Researcher: A cysteine marks this site, the one that helps hold the catalytic metal in peptide deformylases. Our target is the enzyme from the Parcubacteria group, and the binder is a nanobody, numbered sequentially along its chain.

Target: MKKILQKENSILRKVAQEVPIKEIGSAKIKKIIKEMTEALANEPEGVALAAPQIGYGLRLFIVAKHKLSQEENPLAGGEFLIFINPKILKTSQKKVFLKEGCLSLTGIYKEIWRKEKALIEAYDENGKKFRRGASGLLAEIIQHEVDHLNGILFIDKK

Starting nanobody: QVQLQESGGGLVQPGGSLRLSCAASGRIYYILAMSWFRQAPGKEREFVATAGRSRGSTFYADSVQGRFTVSRDNAKNTVYLQMNSLKPEDTAVYYCAIKLLGVEGTPPAYWGQGTQVTVSS

Modelled complex:
């Protein structure tokens, strides 16, 4: 099981590289996704994880789907949203002030501004391109995780 | 950005009842738990009751089981504590705490300022 790297690790400050489109769905990328899902599942309070956080400088993040709902019977813990080569296409003008933490900054929390809504484009684990509008926690996750891919940590935010 | 407002405390005779409420305001996405704690003079803060993620997920300290009922109104982001058959031992400042899900971890709980409950003749 891959260890979640902490803030001093230089990979968290680098700009991650795109996954070549031909490699999406390959055994290599599937293995990395599996390692990410296992690492995130080992974090009871973890909602999302970016590939650099387990040592891969790739533009890839995942989200635990069941954490996106307050429904009494959430989805089984094996379902994840996969975002490969994500691009935020637009965000709302309206911002919200939120308390954030990070699995790579254990014990550190900060209130920061995030855009209320975001539209993201990415590839799924099968190489299919998709677009998704988001608000609430998912919009916050999208911004947080894309920041990771650009070497930006939440503590850099105002 | 998240604020908690408790209300409903006061002075009551033994055997009486009170209903506490605590409204959460600000940016509320996903509430993991809404809980009540209390602290009597000279004692450590102790757990009283919690309302978890689903309506059926309530837990109580042994000392209040059967006398207190916790409930929540998700539309109002409010938790209630119905306290029946009150005893002098229930005298304390009662605190509301709320735990929210975060992006990559759960921040520490947010705490209210507390409301005094006094049970005496």
């Amino acid at each position: 099981m891959k260890k979640i790297l902490q803030k001093e690790n230089s990979i968290l400050r680098k700009v991650a590289q795109e996954v070549p489109i031909k490699e999406i769905g390959s055994a290599k990328i599937k293995k990395i996704i599996k390692e990410m899902t296992e690492a995130l599942a080992n974090e009871p309070e973890g909602v999302a994880l970016a590939a650099p956080q387990i040592g891969y400088g790739l533009r890839l993040f995942i989200v635990a789907k069941h954490k996106l709902s307050q429904e009494e019977n959430p989805l089984a813990g094996g379902e994840f949203l996969i975002f490969i080569n994500p691009k935020i296409l637009k965000t709302s003008q309206k911002k919200v002030f939120l308390k954030e933490g990070c699995l790579s900054l254990t014990g550190i929390y900060k209130e920061i501004w995030r855009k209320e809504k975001a539209l993201i484009e990415a590839y799924d684990e099968n190489g299919k391109k998709f677009r998704r509008g988001a608000s609430g926690l998912l919009a916050e996750i999208i911004q947080h995780e894309v920041d990771h891919l650009n070497g930006i940590l939440f503590i850099d935010k105002k | 950005q998240v604020q908690l407002q408790e209300s409903g405390g006061g002075l009551v005779q033994p055997g009486g009842s009170l209903r506490l409420s605590c409204a959460a305001s600000g940016r509320i996405y996903y509430i993991l738990a809404m809980s009540w704690f209390r602290q009597a003079p000279g004692k450590e803060r102790e757990f009283v009751a919690t309302a978890g993620r689903s309506r059926g997920s309530t837990f109580y300290a042994d000392s209040v089981q059967g006398r207190f009922t916790v409930s929540r109104d998700n539309a109002k982001n409010t938790v209630y504590l119905q306290m029946n058959s009150l005893k002098p031992e229930d005298t304390a400042v009662y605190y509301c705490a709320i735990k929210l899900l975060g992006v990559e971890g759960t921040p520490p709980a947010y705490w209210g300022q507390g409301t005094q409950v006094t049970v005496s003749s």

Modeller: Every structure here, and every gain, loss or tie, is a computed estimate rather than a measurement. In the starting model, CDR3 reaches toward that cysteine, the target's C102, while CDR1 lies along the target's V96, L98 and Q70.

Researcher: Tell me if the CDR3 edit V103->L compromises binding.

Modeller: Yes, predicted binding is severely compromised. The valine nestles against the target's E100, E140, I141 and H144, and its backbone hydrogen-bonds to A48. With leucine, the binder cannot be placed reliably, perhaps because the longer side chain overfills this space.

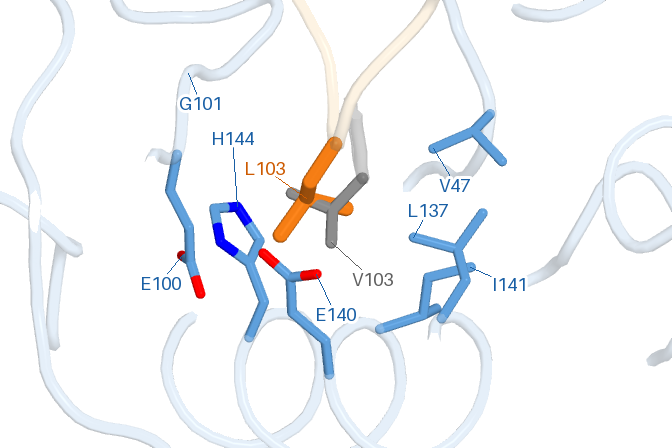
V103->L beside the target's E100, I141 and H144, with the old side chain gray, the new one orange and target residues blue. Each close-up shows one of several predicted models, with close polar atoms joined by dashes; some don't hold up in repeat predictions, and the text doesn't count them.

Researcher: Rate E104->Q, next door: helps, hurts, or neutral?

Modeller: It hurts badly in the prediction. The glutamate rests against the target's C102 and H144 and hydrogen-bonds to Q53, H148 and the backbone of L103. Glutamine gives no dependable pose. Their shapes are similar, so the charge or the hydrogen-bond accepting oxygens probably matter, even with the target's acidic E145 nearby.

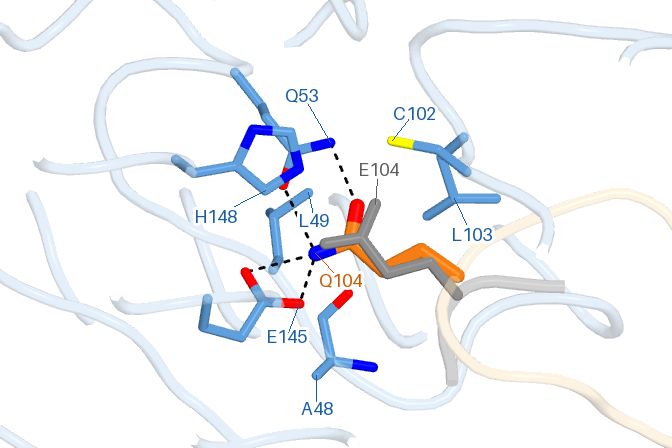
E104->Q with the target's Q53, C102, E145 and H148.

Researcher: Is binding better after G102->R in CDR3, or not?

Modeller: Not. It's predicted to be far worse. The glycine only grazes the target's V47 and L137, and arginine leaves the complex uncertain. The loop may lack room for it.

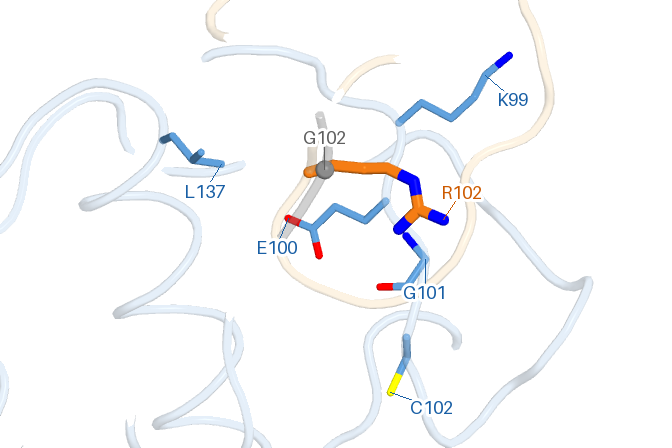
G102->R near the target's K99, E100 and L137.

Researcher: Does E104->M compromise binding?

Modeller: Yes, heavily, by the prediction, and no trustworthy pose emerges. Methionine is long and flexible, but lacks the carboxylate that bonds to the target's Q53 and H148. Filling the space seems insufficient.

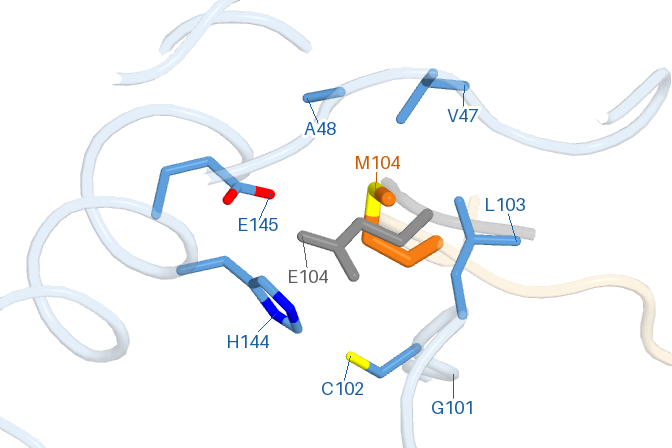
E104->M with the target's C102, H144 and E145.

Researcher: How do you rate G102->K?

Modeller: It hurts predicted binding greatly. As with arginine, the glycine's light contact gives way to an unresolved complex. Bulk, positive charge or lost backbone freedom could each be responsible.

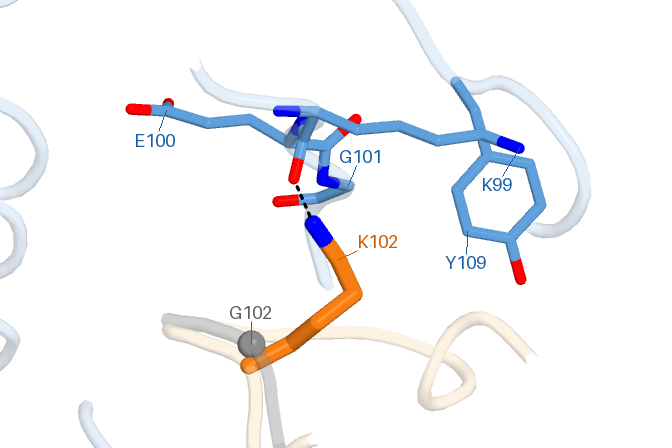
G102->K near the target's K99, E100 and G101.

Researcher: Is binding better after E104->L/P107->W?

Modeller: No, it's computed to be much worse. Leucine cannot supply the glutamate's side-chain hydrogen bonds, and bulky tryptophan replaces a proline lying against the target's K99 and Y109. The pose becomes unreliable. Losing glutamate could explain that, so tryptophan cannot be judged separately.

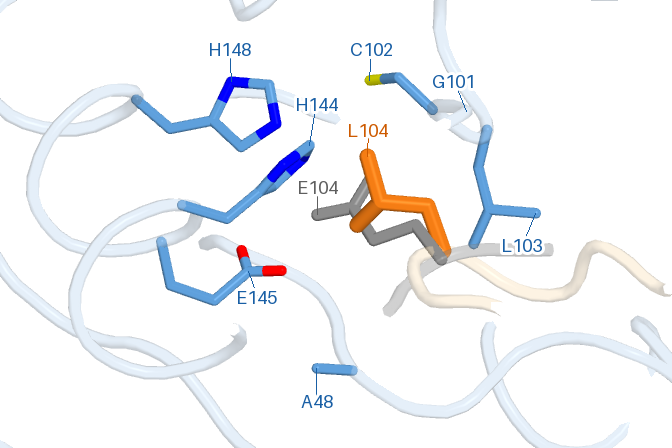
E104->L, with the variant laid onto the earlier design's pose, beside the target's C102, H144 and H148.

Researcher: Tell me if G105->R in CDR3 compromises binding.

Modeller: It doesn't; it strengthens predicted binding, and this becomes the best design so far. The glycine just brushes the target's E45. Arginine reaches the target's G101, L103 and Y109, hydrogen-bonding to T106 and the backbones of C102 and L103. That apparently outweighs losing the backbone bond between binder V103 and target A48.

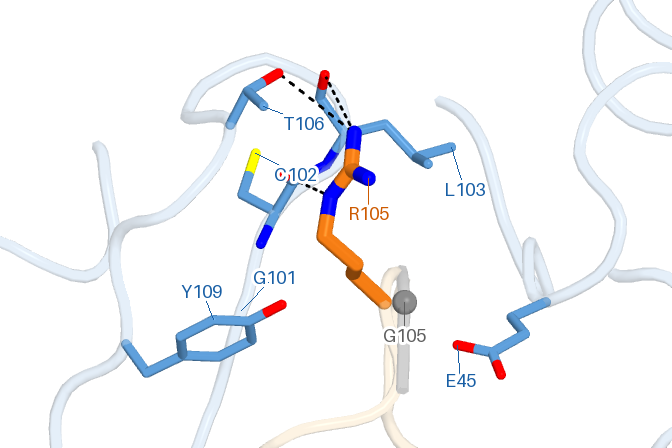
G105->R with the target's C102, L103, T106 and Y109.

Researcher: Rate R105->G/P107->L on that design.

Modeller: It helps in the prediction, and both edits carry forward. Restoring glycine gives up the arginine's bonds, while leucine keeps proline's contacts with the target's K99 and Y109 and adds E100. Binder R27 also gains contact with target L98. Only the leucine now differs from the start, so it earns the gain over that design, plausibly by covering more surface.

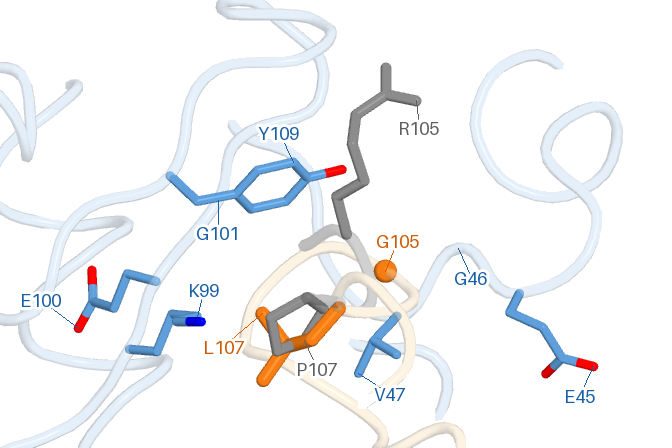
R105->G/P107->L with the target's E45, K99, E100 and Y109.

Researcher: Is binding better after V103->P, or not?

Modeller: Better, yes, as modelled, and proline stays. It meets the same target residues as valine: E100, E140, I141 and H144. Binder I31 also gains a backbone hydrogen bond to target Q70. The local contacts don't explain the gain, but proline may stiffen the loop while staying compact, unlike leucine.

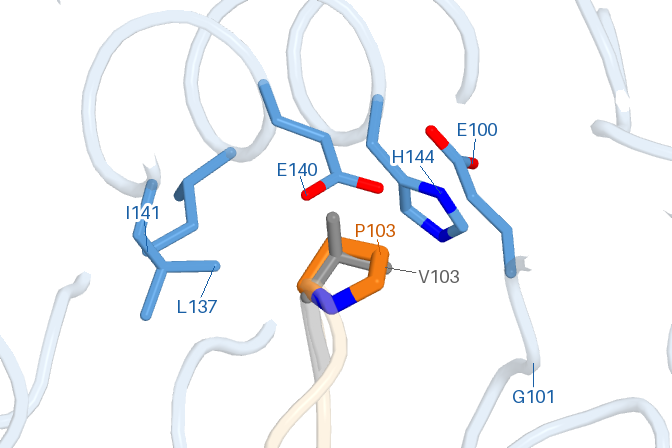
V103->P with the target's E100, E140, I141 and H144.

Researcher: Does Y30->I/L32->I in CDR1 compromise binding?

Modeller: No, predicted binding strengthens, making this candidate the best design so far. Binder residue 30 keeps the target's S69 and Q70 and trades K67 for hydrophobic L137, a natural partner for isoleucine. Residue 32 still touches target E45. In CDR2, R53 gains a hydrogen bond to the target's H66 backbone and S54 one to E72, while framework N74 meets target Q70. The binder may sit closer here, though neither edit can be credited alone.

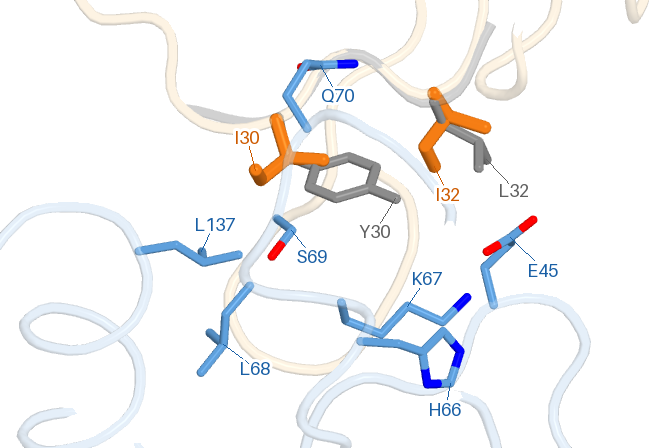
Y30->I/L32->I with the target's E45, K67, S69, Q70 and L137.

Researcher: Rate L101->E/E104->R in CDR3: helps, hurts, or neutral?

Modeller: It hurts, in the prediction, and the binder adopts a different pose. Leucine lies against the target's V47, K67 and L137, whereas glutamate there finds no lasting partner. Arginine loses the polar network of binder E104 and instead bonds backbone to backbone with target K99. Either edit could be at fault.

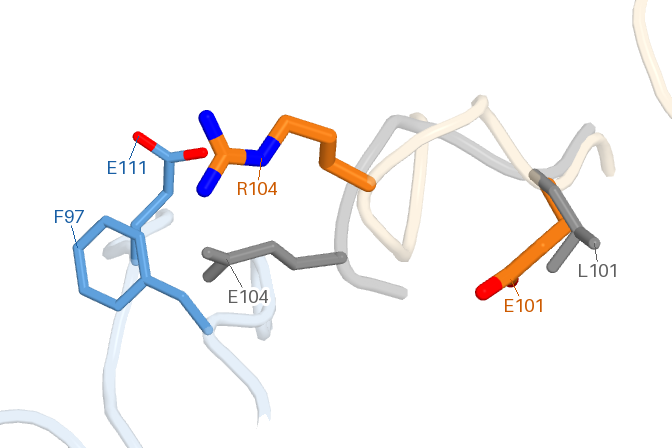
L101->E/E104->R, with the old binder laid onto the new pose, near the target's F97 and E111.

Researcher: Is binding better after Y29->P in CDR1?

Modeller: No, it's expected to be far worse. Tyrosine covers the target's L98, G136 and L137, while proline only skims Q70. Binder R27 loses its salt bridge to target E116 and bonds to the G136 backbone instead, and binder N74 loses a hydrogen bond to target E71. Proline probably both uncovers a hydrophobic patch and reshapes the loop.

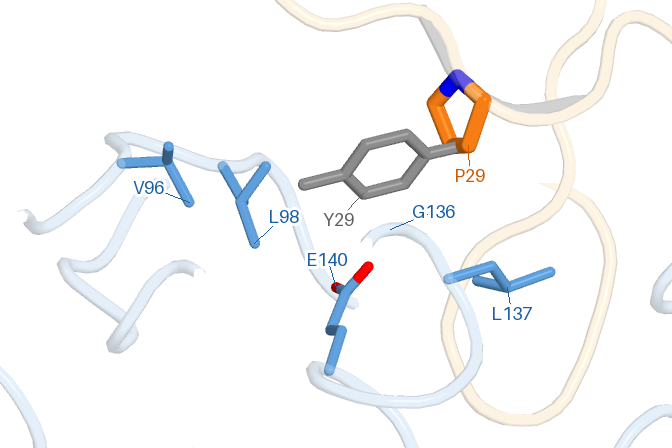
Y29->P with the target's L98, G136 and L137.

Researcher: Tell me if R27->F/L101->Y compromises binding.

Modeller: No, predicted binding is about the same, so the best design so far stands. Phenylalanine keeps the target's V96 but loses L98 and the E116 salt bridge, while removing a positive charge near K94. Tyrosine keeps the target's V47 and K67 and gives up L137 for a hydrogen bond to E45, which binder I32 no longer touches. Gains and losses may cancel.

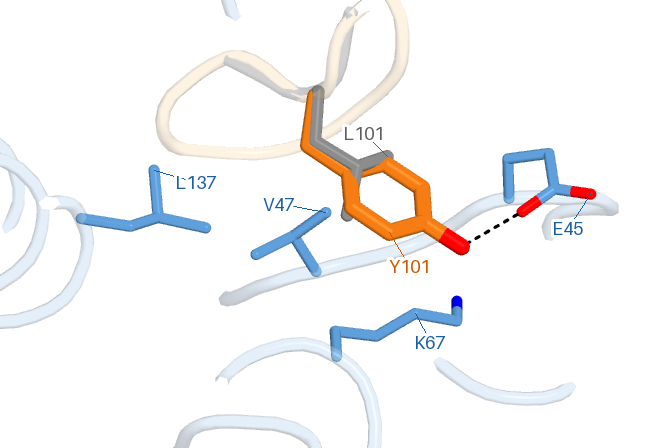
L101->Y with the target's E45, V47, K67 and L137.

Researcher: How does R27->K rate?

Modeller: Neutral in the prediction, and it isn't kept. Like arginine, lysine lays its carbon chain along the target's V96 and L98 and pairs its charge with E116.

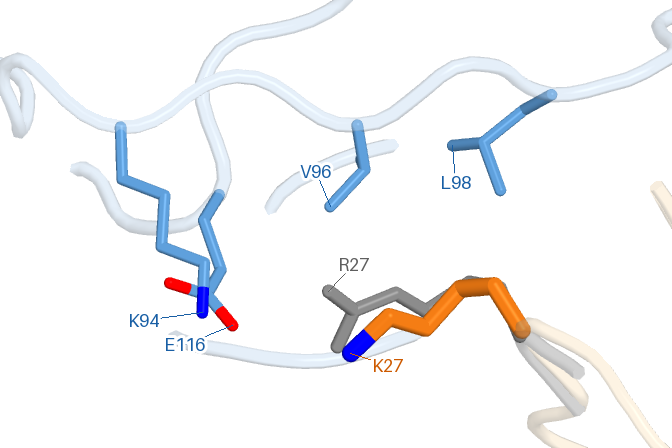
R27->K with the target's K94, V96, L98 and E116.

Researcher: Is binding better after R27->K/I30->V, or not?

Modeller: Not better; it's predicted to be essentially unchanged, so neither edit stays. Lysine again preserves the salt bridge. The shorter valine lets go of the target's S69 and Q70 but retains L137, suggesting those lost contacts contribute little.

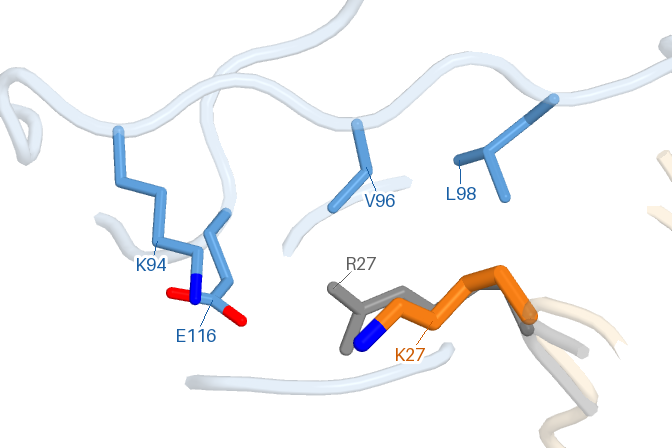
R27->K in this paired candidate, with the target's V96, L98 and E116.

Researcher: Does Y29->R/I31->P compromise binding?

Modeller: Yes, modelled binding weakens. Arginine keeps the target's L137 and forms a salt bridge with E140, but abandons L98 and G136. Proline, which has no backbone NH, loses isoleucine's hydrogen bond to target Q70. Binder R27 also slips off the target's V96 and L98, and binder I30 off S69.

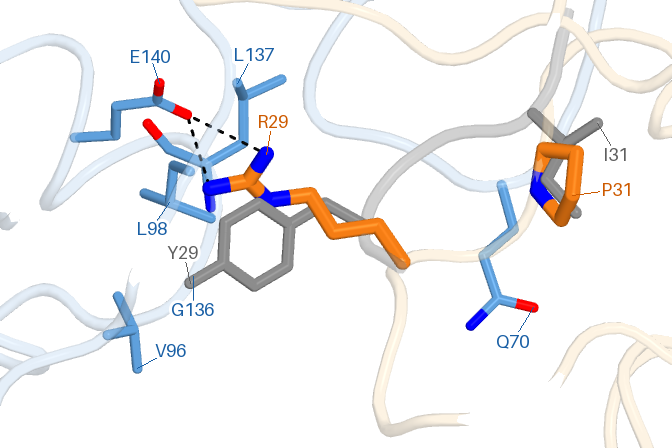
Y29->R/I31->P with the target's Q70, L98, L137 and E140.

Researcher: Rate Y29->R alone.

Modeller: It hurts predicted binding even without the proline. Arginine reaches the target's E140 and the K99 backbone, but tyrosine's contacts with L98, G136 and L137 vanish, and binder Y110 loses target K99. A salt bridge seems a poor exchange for the ring's broad hydrophobic contact.

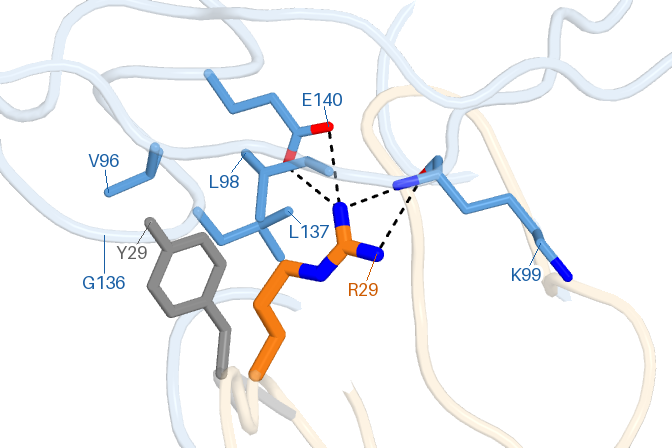
Y29->R with the target's L98, K99, L137 and E140.

Researcher: Is binding better after P108->R in CDR3?

Modeller: No, it's predicted to be much worse. Proline rests against the target's Y109, and with arginine the binder has no convincing placement. The proline ring may both suit that aromatic neighbour and hold CDR3 in shape.

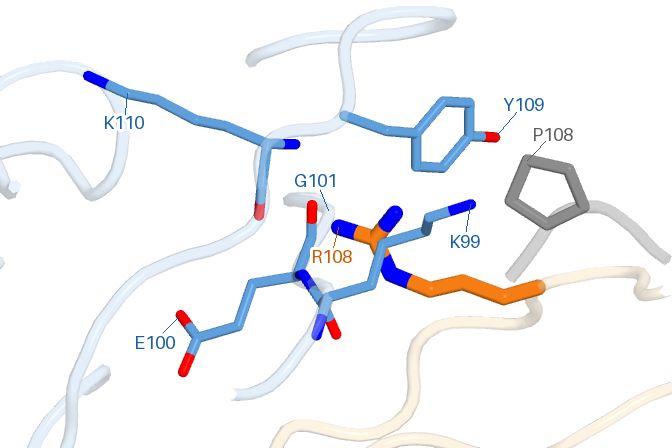
P108->R, with the variant laid onto the earlier design's pose, near the target's K99, Y109 and K110.

Researcher: Which design is best overall?

Modeller: The one carrying Y30->I/L32->I/V103->P/P107->L. Its predicted binding is far better than the start's, with a confidently modelled interface.

Final nanobody: QVQLQESGGGLVQPGGSLRLSCAASGRIYIIIAMSWFRQAPGKEREFVATAGRSRGSTFYADSVQGRFTVSRDNAKNTVYLQMNSLKPEDTAVYYCAIKLLGPEGTLPAYWGQGTQVTVSS

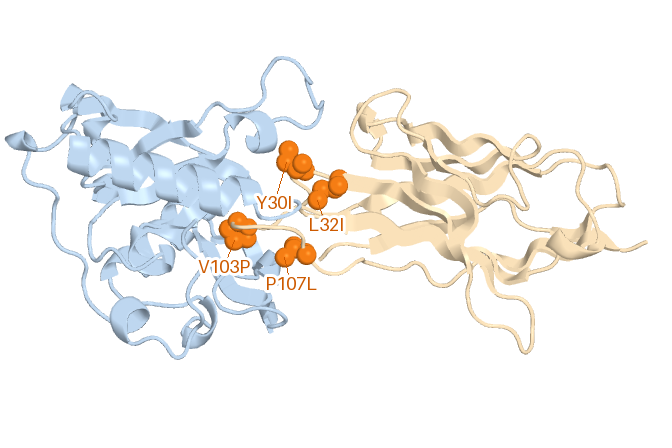
The whole final complex, with the target pale blue, the binder pale orange and side chains that differ from the start as orange spheres.

Researcher: What does this target want from a binder?

Modeller: The predictions favor a CDR3 that places glutamate at 104 among the target's Q53, C102, H144 and H148. Around it they favor glycine at binder position 102, compact proline at 103, and leucine at 107 and proline at 108 against target Y109. Leucine at 101 suits the target's V47 and L137. Arginine at 105 helps the starting design, but is untested alongside leucine at 107.

In CDR1, they favor tyrosine at 29 over the target's L98 and L137, and the isoleucine pair at 30 and 32. Position 27 accepts arginine or lysine facing target E116, and valine is tolerated at 30.

They argue against replacing the binder's E104, putting long basic side chains at 102 or 108, enlarging 103 to leucine, or trading the ring at 29 for proline or arginine.